# Shaping an antibody interface on an ECF sigma factor

The target is an RNA polymerase sigma-70 factor of the ECF subfamily, from Fodinibius: MKGIDDHILVQRIKEGDRESFKKLYNRYHQPLYYLSKKYLKDEIFAKDAVQDIFVKVWKKRDELNASSSIKSFLFTMLKNHLLNMIRDKKNHRKILNELKHTDFSSSVSNPIENKVIYSEYLDFLKKAIKKLSPAERKVFQMKSFEGLSNDEIAERNEVSVNTVKTQYYLSSKFVRNYLKKHADLFIFLIVSLFQVKDSF

The starting binder is an antibody Fv: VH: QVQLQQPGAELVKPGASVKLSCKASGYFSLLSPIHWVKQRPGHGLEWIGEIFLLTEDTNYNEKIQKKATLTADKSSSTAFMQLSSLTSEDSAVYYCARKANRAGFAVWGAGTTVTVSS VL: DILLTQSPAILSVSPGERVSFSCRASQSVKNRLHWYQQRTNGSPRLLIKYASSLESGIPSRFSGSGSGTDFTLSINSVESEDIANYYCQQSRRLPLTFGSGTKLEIK

Folding the sequences together gives this model.
């Protein structure tokens, strides 16, 4: 249905208007989801793909061209995202070739833009970690960032391995929920942009 | 590949302070802690401490006299070690180092040689 | 502190010989012991992690063994490029500690 013109929404998004961003999301998330589900055949991965697209729109809002087709831009980003999500299976080889022959190509993320998204993600991650209890914060950073095993953490902290497992479970659950709760749809999508592709 | 970049040398007078830098590169440069290690001429390696760049949380070697203060600048992905009240015993090479995937120190800076001389 | 004692201080061998470096811990470090090579004017280089696991990119002539308090680094056929100091390091307990080192010389 025709509402506010896409060009007007894009211009307002460039100015930082979150309500215009939500309107753009509401307008296009279903078509993007349907196409994603067609190729991924998985509702969770399809939702993740759509969220990743809109994270990039928000991050790159200053670079958007209000006089160009944002629809075309969204579907081009979707093609690139789907290519990255489809890997190394017989059935997916055919799908991957179909995607490559479709001209959805657009801008590729450059290192400067990745640093801006990464910086925003890290700011929220830091806030989440600082809200953990001292014991949970210590275990979370030792396991997630220093890469120590539960046994190694137990040795350093002089606690049982079961205590470490519980502290890590509670801390990682809190951090994920904090990012989901306080980061509208676009922060949830930022998390997926920076992760190694094996958890979403 | 992750690299740790350190300046080569610092010449300082006794009683002064010096601030050494260690710049990390790579996408995950803020997540892994940076460790600092001292090596005096003719001596082995001595662990000074570690810092988590994102939070600036630190662990120091509590068994030696505290000379070092570890800080970080998240925006430049740089760890700093300030050494205070320098004496000739502080003349050493100071390395920063980082673990890869749970193991020992897989990544080392080239080291900064600090010379304390009047 | 967990003290790591390396012996001997100097090993002098001919090219092609097998050499072994000893590291003894003052208390058990389980397998949390790592070995480093440091050439003159160079930074330490990780050789062996967790007592026996060869780091990626390290020649297969290097190997490690041991657990608890007694550890051995071995080079099964010494090459001239192996001239260096060798250090063990424990990561079981803070503070992290290094051994005193063993210098490898070629006759």
């Amino acid at each position: 249905m025709k509402g506010i013109d896409d060009h007007i929404l894009v211009q307002r998004i460039k100015e930082g208007d979150r309500e215009s961003f939500k309107k753009l999301y509401n307008r296009y998330h279903q078509p993007l989801y349907y196409l994603s589900k067609k190729y991924l055949k998985d509702e969770i991965f399809a939702k993740d793909a759509v969220q990743d697209i809109f994270v990039k729109v928000w991050k790159k809002r200053d670079e958007l061209n209000a006089s160009s087709s944002i629809k075309s831009f969204l579907f081009t980003m979707l093609k690139n995202h789907l290519l990255n999500m489809i890997r190394d299976k017989k059935n997916h080889r055919k799908i991957l070739n179909e995607l490559k022959h479709t001209d959805f190509s657009s801008s590729v993320s450059n290192p400067i833009e990745n640093k801006v998204i990464y910086s925003e993600y890290l700011d929220f991650l830091k806030k989440a970690i600082k809200k953990l209890s001292p014991a949970e914060r210590k275990v979370f950073q030792m396991k997630s960032f220093e890469g120590l095993s539960n046994d190694e953490i137990a040795e350093r902290n002089e606690v049982s391995v079961n205590t470490v497992k519980t502290q890590y479970y509670l801390s990682s659950k809190f951090v994920r929920n904090y990012l989901k709760k306080h980061a509208d749809l676009f922060i949830f999508l930022i998390v997926s942009l920076f992760q190694v592709k094996d958890s979403f | 590949q992750v690299q740790l970049q350190q300046p080569g040398a610092e010449l300082v007078k006794p009683g002064a302070s010096v601030k050494l830098s260690c710049k990390a590169s790579g996408y995950f440069s803020l997540l892994s802690p940076i460790h600092w290690v001292k090596q005096r001429p003719g001596h082995g390696l001595e662990w000074i401490g570690e810092i988590f760049l994102l939070t600036e949380d630190t662990n120091y070697n509590e068994k030696i006299q505290k000379k070092a203060t570890l800080t970080a600048d998240k925006s430049s992905s740089t760890a700093f070690m300030q050494l205070s009240s320098l004496t000739s015993e502080d003349s050493a090479v100071y390395y920063c180092a980082r673990k890869a995937n749970r193991a020992g120190f897989a990544v080392w800076g080239a080291g900064t040689t600090v010379t304390v001389s009047s | 502190d967990i003290l790591l004692t390396q012996s001997p201080a100097i090993l002098s061998v001919s090219p092609g010989e097998r050499v072994s470096f000893s590291c003894r811990a003052s208390q058990s470090v389980k397998n949390r012991l790592h070995w480093y090579q440091q050439r003159t004017n160079g930074s330490p280089r990780l050789l062996i992690k967790y007592a026996s696991s060869l780091e990626s990119g390290i020649p297969s002539r290097f190997s490690g063994s041991g657990s608890g308090t007694d550890f051995t680094l071995s080079i099964n056929s010494v090459e001239s490029e192996d001239i260096a100091n060798y250090y063990c390091q424990q990561s079981r307990r803070l503070p992290l500690t290094f051994g005193s080192g063993t210098k490898l010389e070629i006759k």

The site is mostly helical. Its hydrophobic side chains include Tyr118, Leu122, Leu125, Ile129 and Phe145, with polar Arg137 and Gln141 nearby. Glu146 leads into a loop at Gly147 and Leu148, followed by a charged stretch bearing Glu152, Glu155 and Arg156.

Antibody residues are marked HC (heavy chain) or LC (light chain) and numbered sequentially along each chain; unmarked residues belong to the target. Every structure and binding outcome here is computed, not measured. Each mutant is built on, and compared with, the best design so far: the incumbent.

## CDR-H3 at the target's loop

HC R102G is predicted to strengthen binding and becomes the incumbent. HC Arg102 lies against Gly147 and Leu148, whereas glycine only grazes Glu146 and Gly147. The antibody repositions, and HC Ser32 gains a hydrogen bond to the Phe145 backbone. The long side chain may have been preventing a better fit.

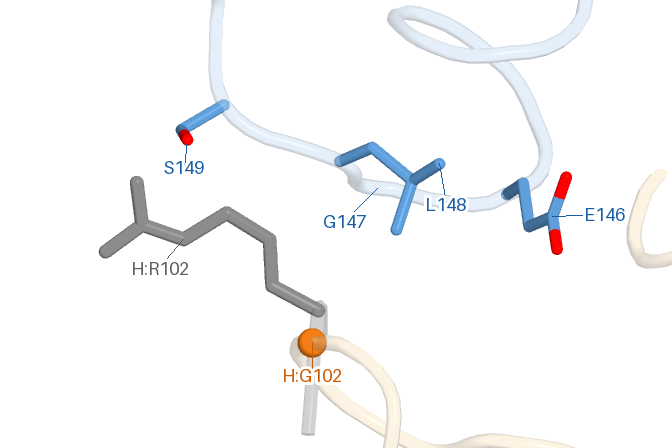
HC R102G beside Glu146, Gly147 and Leu148, with the old side chain in gray, the new in orange and the target in blue. Here and below, any dashes link polar atoms that lie close in one sampled model; the description keeps to bonds found in a majority of the models.

## The heavy chain along the helices

With HC L54P, predicted affinity is far lower. HC Leu54, in CDR-H2, nestles against Leu122, Leu125 and Lys126, but proline merely brushes Lys130. The binding geometry changes, and despite new packing from CDR-H1, HC Thr55 loses its hold on Ile129 and Lys130. Proline probably lacks the reach to cover this hydrophobic patch, and it also constrains the backbone.

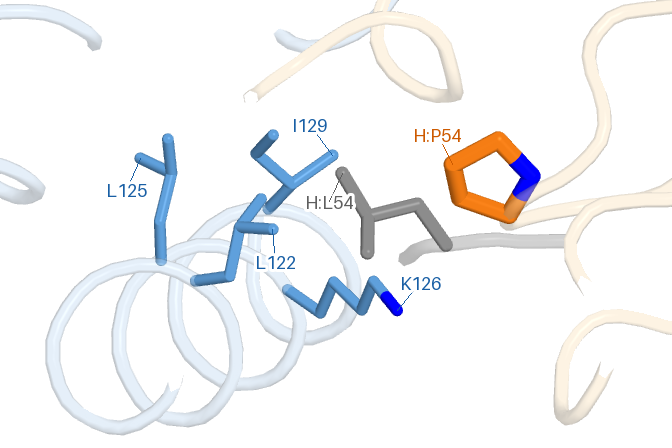
HC L54P with Leu122, Leu125, Lys126 and Ile129.

HC Y27L leaves predicted affinity essentially unchanged, so the tyrosine stays. In the incumbent, this CDR-H1 ring rests on the target's Phe104, while leucine finds no lasting partner. HC Lys99 gains packing against Glu146, but on balance the ring's contact appears dispensable.

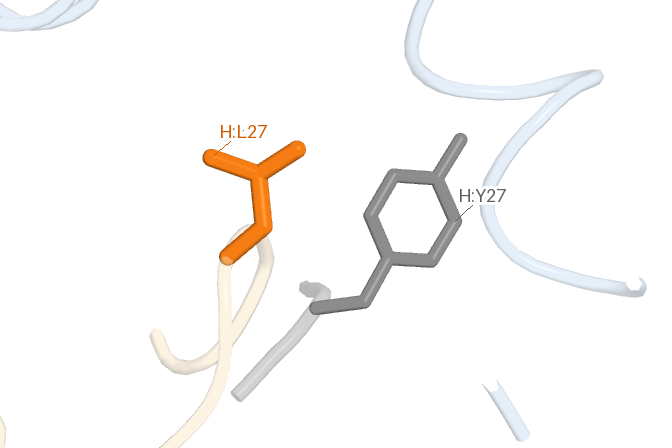
HC Y27L, with the old binder overlaid on the new pose and no target residue close enough to draw.

The double mutant HC P33A/N101G comes out ahead in the prediction and is carried forward. In CDR-H1, HC Ala33 touches Glu146 just as proline does; in CDR-H3, neither asparagine nor glycine at HC 101 holds a target contact. The HC Ser32 hydrogen bond disappears, but HC His35 now hydrogen-bonds to Glu146, and HC Phe52 and HC Lys99 close around it. Smaller, more flexible residues may help the loops accommodate this glutamate, although neither replacement can be credited alone.

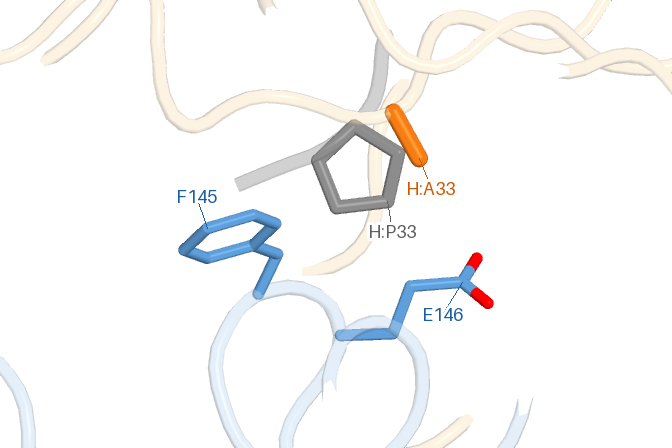
HC P33A beside Phe145 and Glu146.

## The polar tip of CDR-H2

HC D57L is computed to be strongly unfavorable. HC Asp57 forms salt bridges with Lys130 and Arg137 and hydrogen-bonds to Gln141. Leucine only leans on Arg137, and farther away LC Arg92 loses its salt bridge to Glu155. Although similar in size to aspartate, leucine can neither balance positive charge nor accept a hydrogen bond, which likely explains the cost.

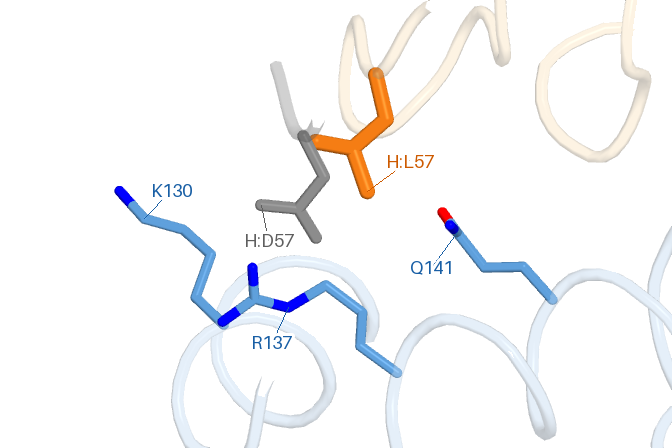
HC D57L among Lys130, Arg137 and Gln141.

Predicted affinity decreases sharply with HC T55P. HC Thr55 fits against Ile129 and Gln141, hydrogen-bonds to Gln141 and makes a backbone hydrogen bond with Lys130. Proline trades all this for contact with Arg137. The antibody settles differently, forming some new contacts but separating HC Phe28 from Tyr118 and HC His35 from Glu146. Threonine's mix of a methyl group and a hydroxyl seems well suited to this boundary between nonpolar and polar surface.

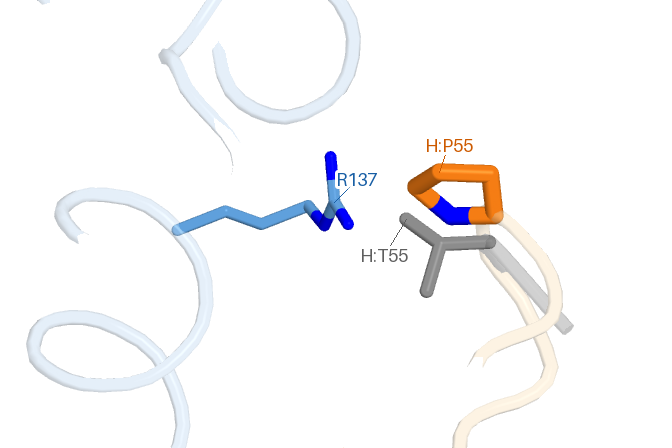
HC T55P near Arg137, with the old binder overlaid on the new pose.

## Around Glu146 and Glu152

HC G102R/LC S91H comes out behind in the prediction. Where glycine skims the target's loop, HC Arg102 lies against Gly147 and makes a backbone-to-backbone hydrogen bond with Glu15. In CDR-L3, LC His91 turns serine's faint contact with Glu152 into a hydrogen bond. Meanwhile, HC Lys99 loses its packing against Glu146. The added hydrogen bonds evidently do not pay for the added bulk or other costs, though this mutant cannot apportion the loss between its replacements.

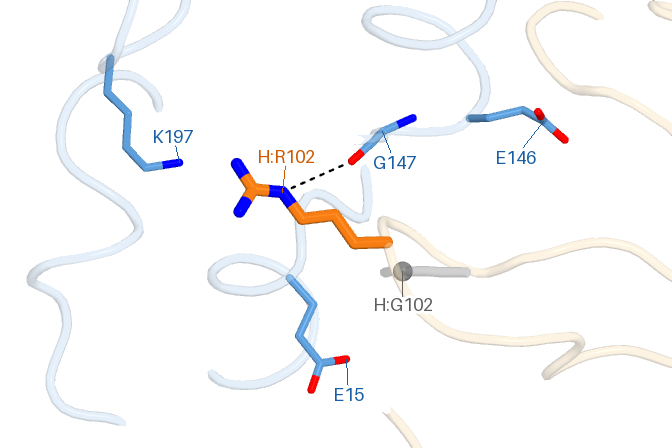
HC G102R with Glu15, Glu146, Gly147 and Lys197, the old binder overlaid on the new pose.

LC Y50F is predicted to weaken binding substantially. Either ring at this CDR-L2 position lies against Glu152, but only tyrosine can hydrogen-bond to it. HC Lys99 also loosens against Glu146. Since the replacement removes just a hydroxyl, that hydrogen bond is the likeliest source of the difference: a covered carboxylate usually needs a polar partner.

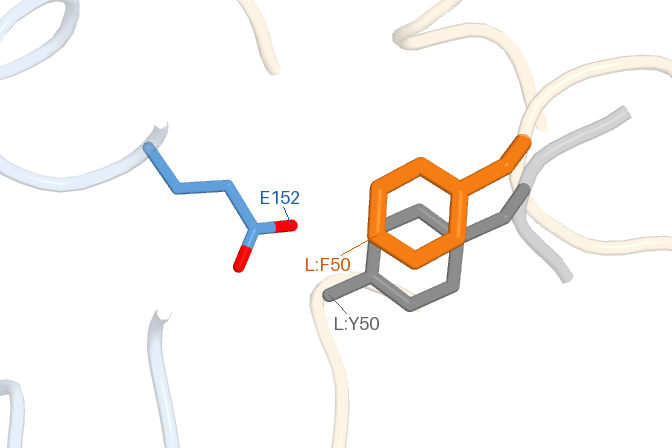
LC Y50F next to Glu152.

For HC F52W, predicted affinity is lower. HC Phe52, in CDR-H2, sits against Gln141, Phe145 and Glu146, and tryptophan keeps these contacts while also reaching Met142. However, the antibody moves, and Glu146 loses both HC Ala33 and the HC His35 hydrogen bond, while gaining a backbone hydrogen bond with HC Gly102. The larger ring seems to win surface at the expense of its neighbors' fit.

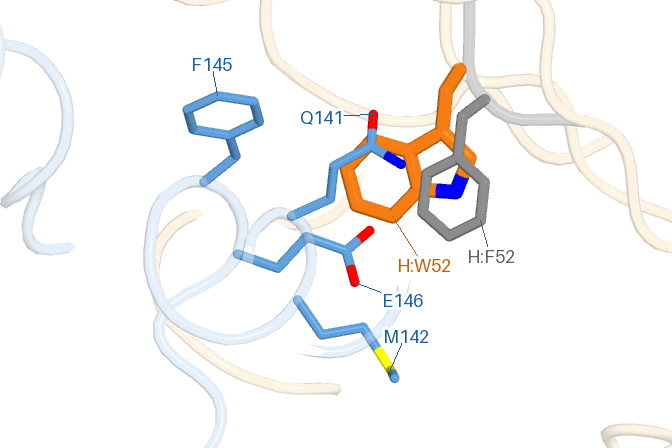
HC F52W with Gln141, Met142, Phe145 and Glu146.

HC K99N is computed to be favorable, making it the new incumbent. HC Lys99, at the base of CDR-H3, forms a salt bridge with Glu146 but also sits close to the positive Arg156. Neutral asparagine hardly reaches Glu146 and ends that like-charge pairing. Relief from repulsion plausibly outweighs the lost salt bridge, especially with HC His35 still serving the glutamate.

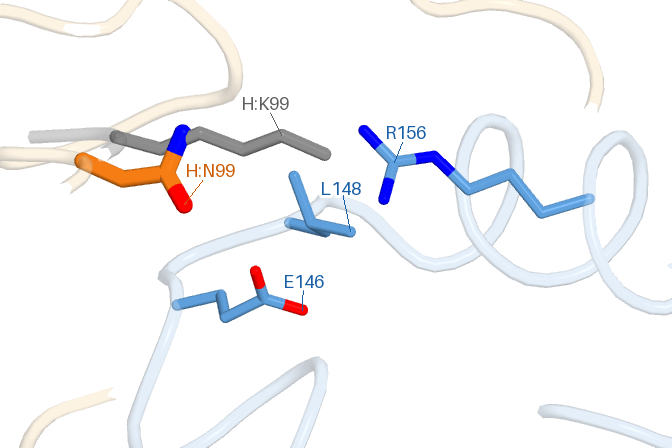
HC K99N with Glu146, Leu148 and Arg156.

Predicted affinity decreases with HC A103L. Alanine at this CDR-H3 position is only lightly in touch with Leu148, Glu152 and Arg156. Leucine makes fuller contact with Leu148 and Glu152, and LC Arg93 gains contact with Glu158. These additions do not explain the decline, though crowding the charged Glu152 with a nonpolar group is one possibility.

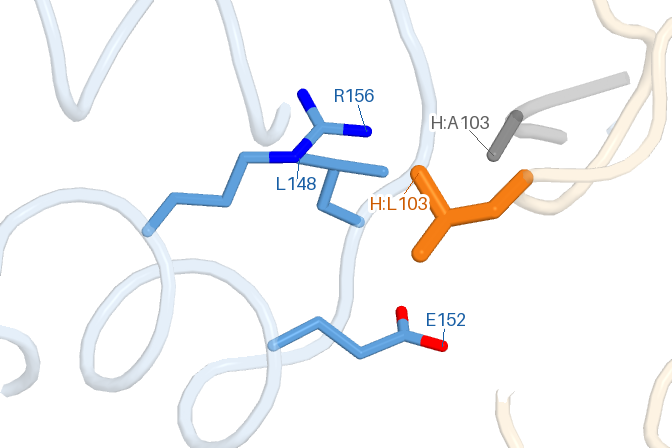
HC A103L facing Leu148, Glu152 and Arg156.

## From the rim to the hydrophobic patch

LC S53T makes no appreciable difference to predicted binding and is not kept. Neither serine nor threonine at this CDR-L2 position engages the target consistently, so the extra methyl has little to act on. Elsewhere, HC Arg98 comes near the like-charged Lys197, without evident net cost.

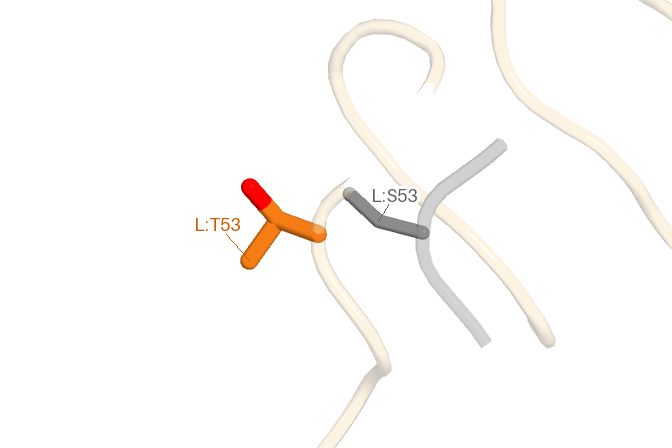
LC S53T, with no target residue close enough to draw.

On its own, HC G102R is predicted to weaken binding. Arginine makes only glancing contact with Glu146 and Gly147, no more than glycine offers, and LC Lys30 loses its packing against Glu155. This agrees with both earlier comparisons at the position and suggests that arginine's bulk earns too little here.

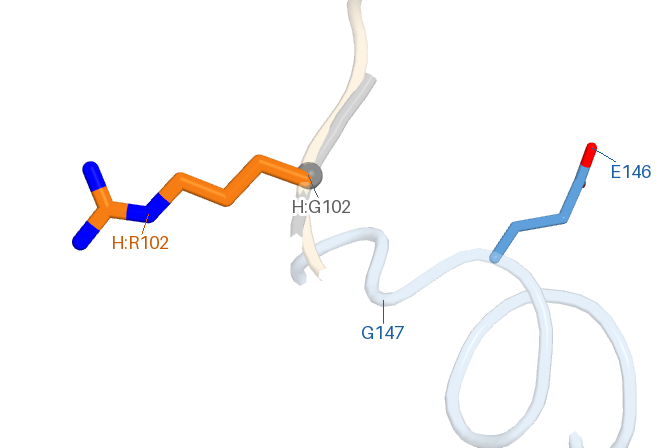
HC G102R near Glu146 and Gly147, with the old binder overlaid on the new pose.

HC L54R falls far behind in the prediction. The mutant yields no reliable binding arrangement, so its contacts cannot be read. Arginine would bring positive charge to the spot where leucine meets Leu122, Leu125 and Lys126. Together with the proline result, this suggests the patch needs both nonpolar character and sufficient reach.

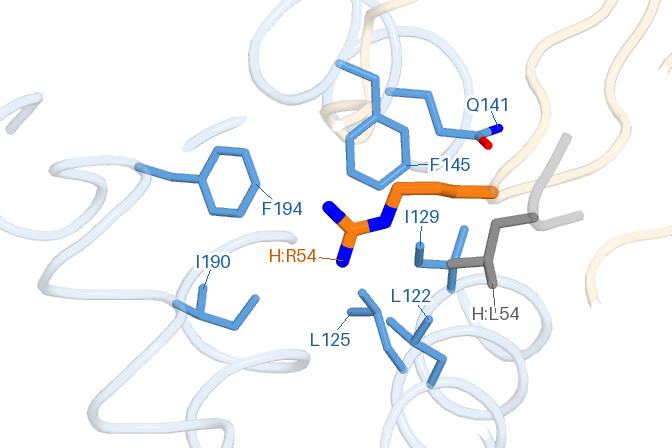
HC L54R overlaid on the incumbent's pose, near Leu122, Leu125, Ile129 and Phe145.

## The assembled interface

The best design overall carries HC P33A/K99N/N101G/R102G. Its predicted affinity is far higher than that of the starting antibody, and its interface is modelled with confidence.

Its sequence is: VH: QVQLQQPGAELVKPGASVKLSCKASGYFSLLSAIHWVKQRPGHGLEWIGEIFLLTEDTNYNEKIQKKATLTADKSSSTAFMQLSSLTSEDSAVYYCARNAGGAGFAVWGAGTTVTVSS VL: DILLTQSPAILSVSPGERVSFSCRASQSVKNRLHWYQQRTNGSPRLLIKYASSLESGIPSRFSGSGSGTDFTLSINSVESEDIANYYCQQSRRLPLTFGSGTKLEIK

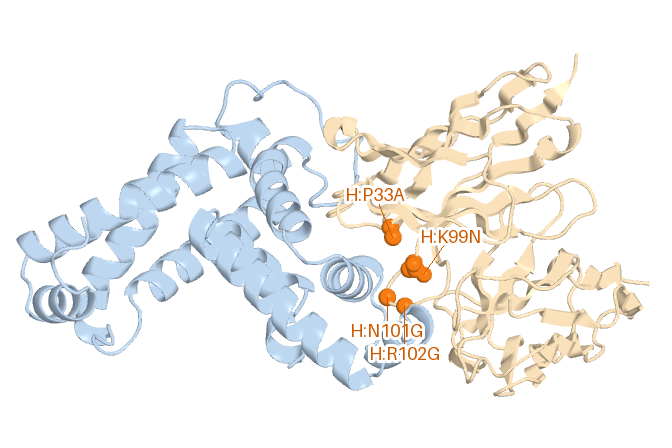
The final complex, with the target in pale blue, the antibody in pale orange and the changed side chains as orange spheres.

## What this target wants

The predictions favor a CDR-H2 that matches its surroundings closely: leucine at HC 54 for Leu122 and Leu125, threonine at HC 55 for Ile129 and Gln141, and aspartate at HC 57 for Lys130 and Arg137. Against Phe145, they prefer phenylalanine to tryptophan at HC 52.

On the acidic side, they favor the hydroxyl of LC Tyr50 at Glu152. The best model also pairs HC His35 with Glu146, and LC Lys30 and LC Arg32 with Glu155, although those positions were not varied.

CDR-H3 fares best small and uncharged where it meets the target, with asparagine at HC 99, glycine at HC 102 and alanine at HC 103. Alanine at HC 33 and glycine at HC 101 are supported only as a pair.

The predictions argue against proline at HC 54 or HC 55, charge on the hydrophobic patch, lysine beside Arg156, and replacing polar partners with nonpolar ones. Extra bulk around Glu146 and Leu148 is disfavored even when it adds contact.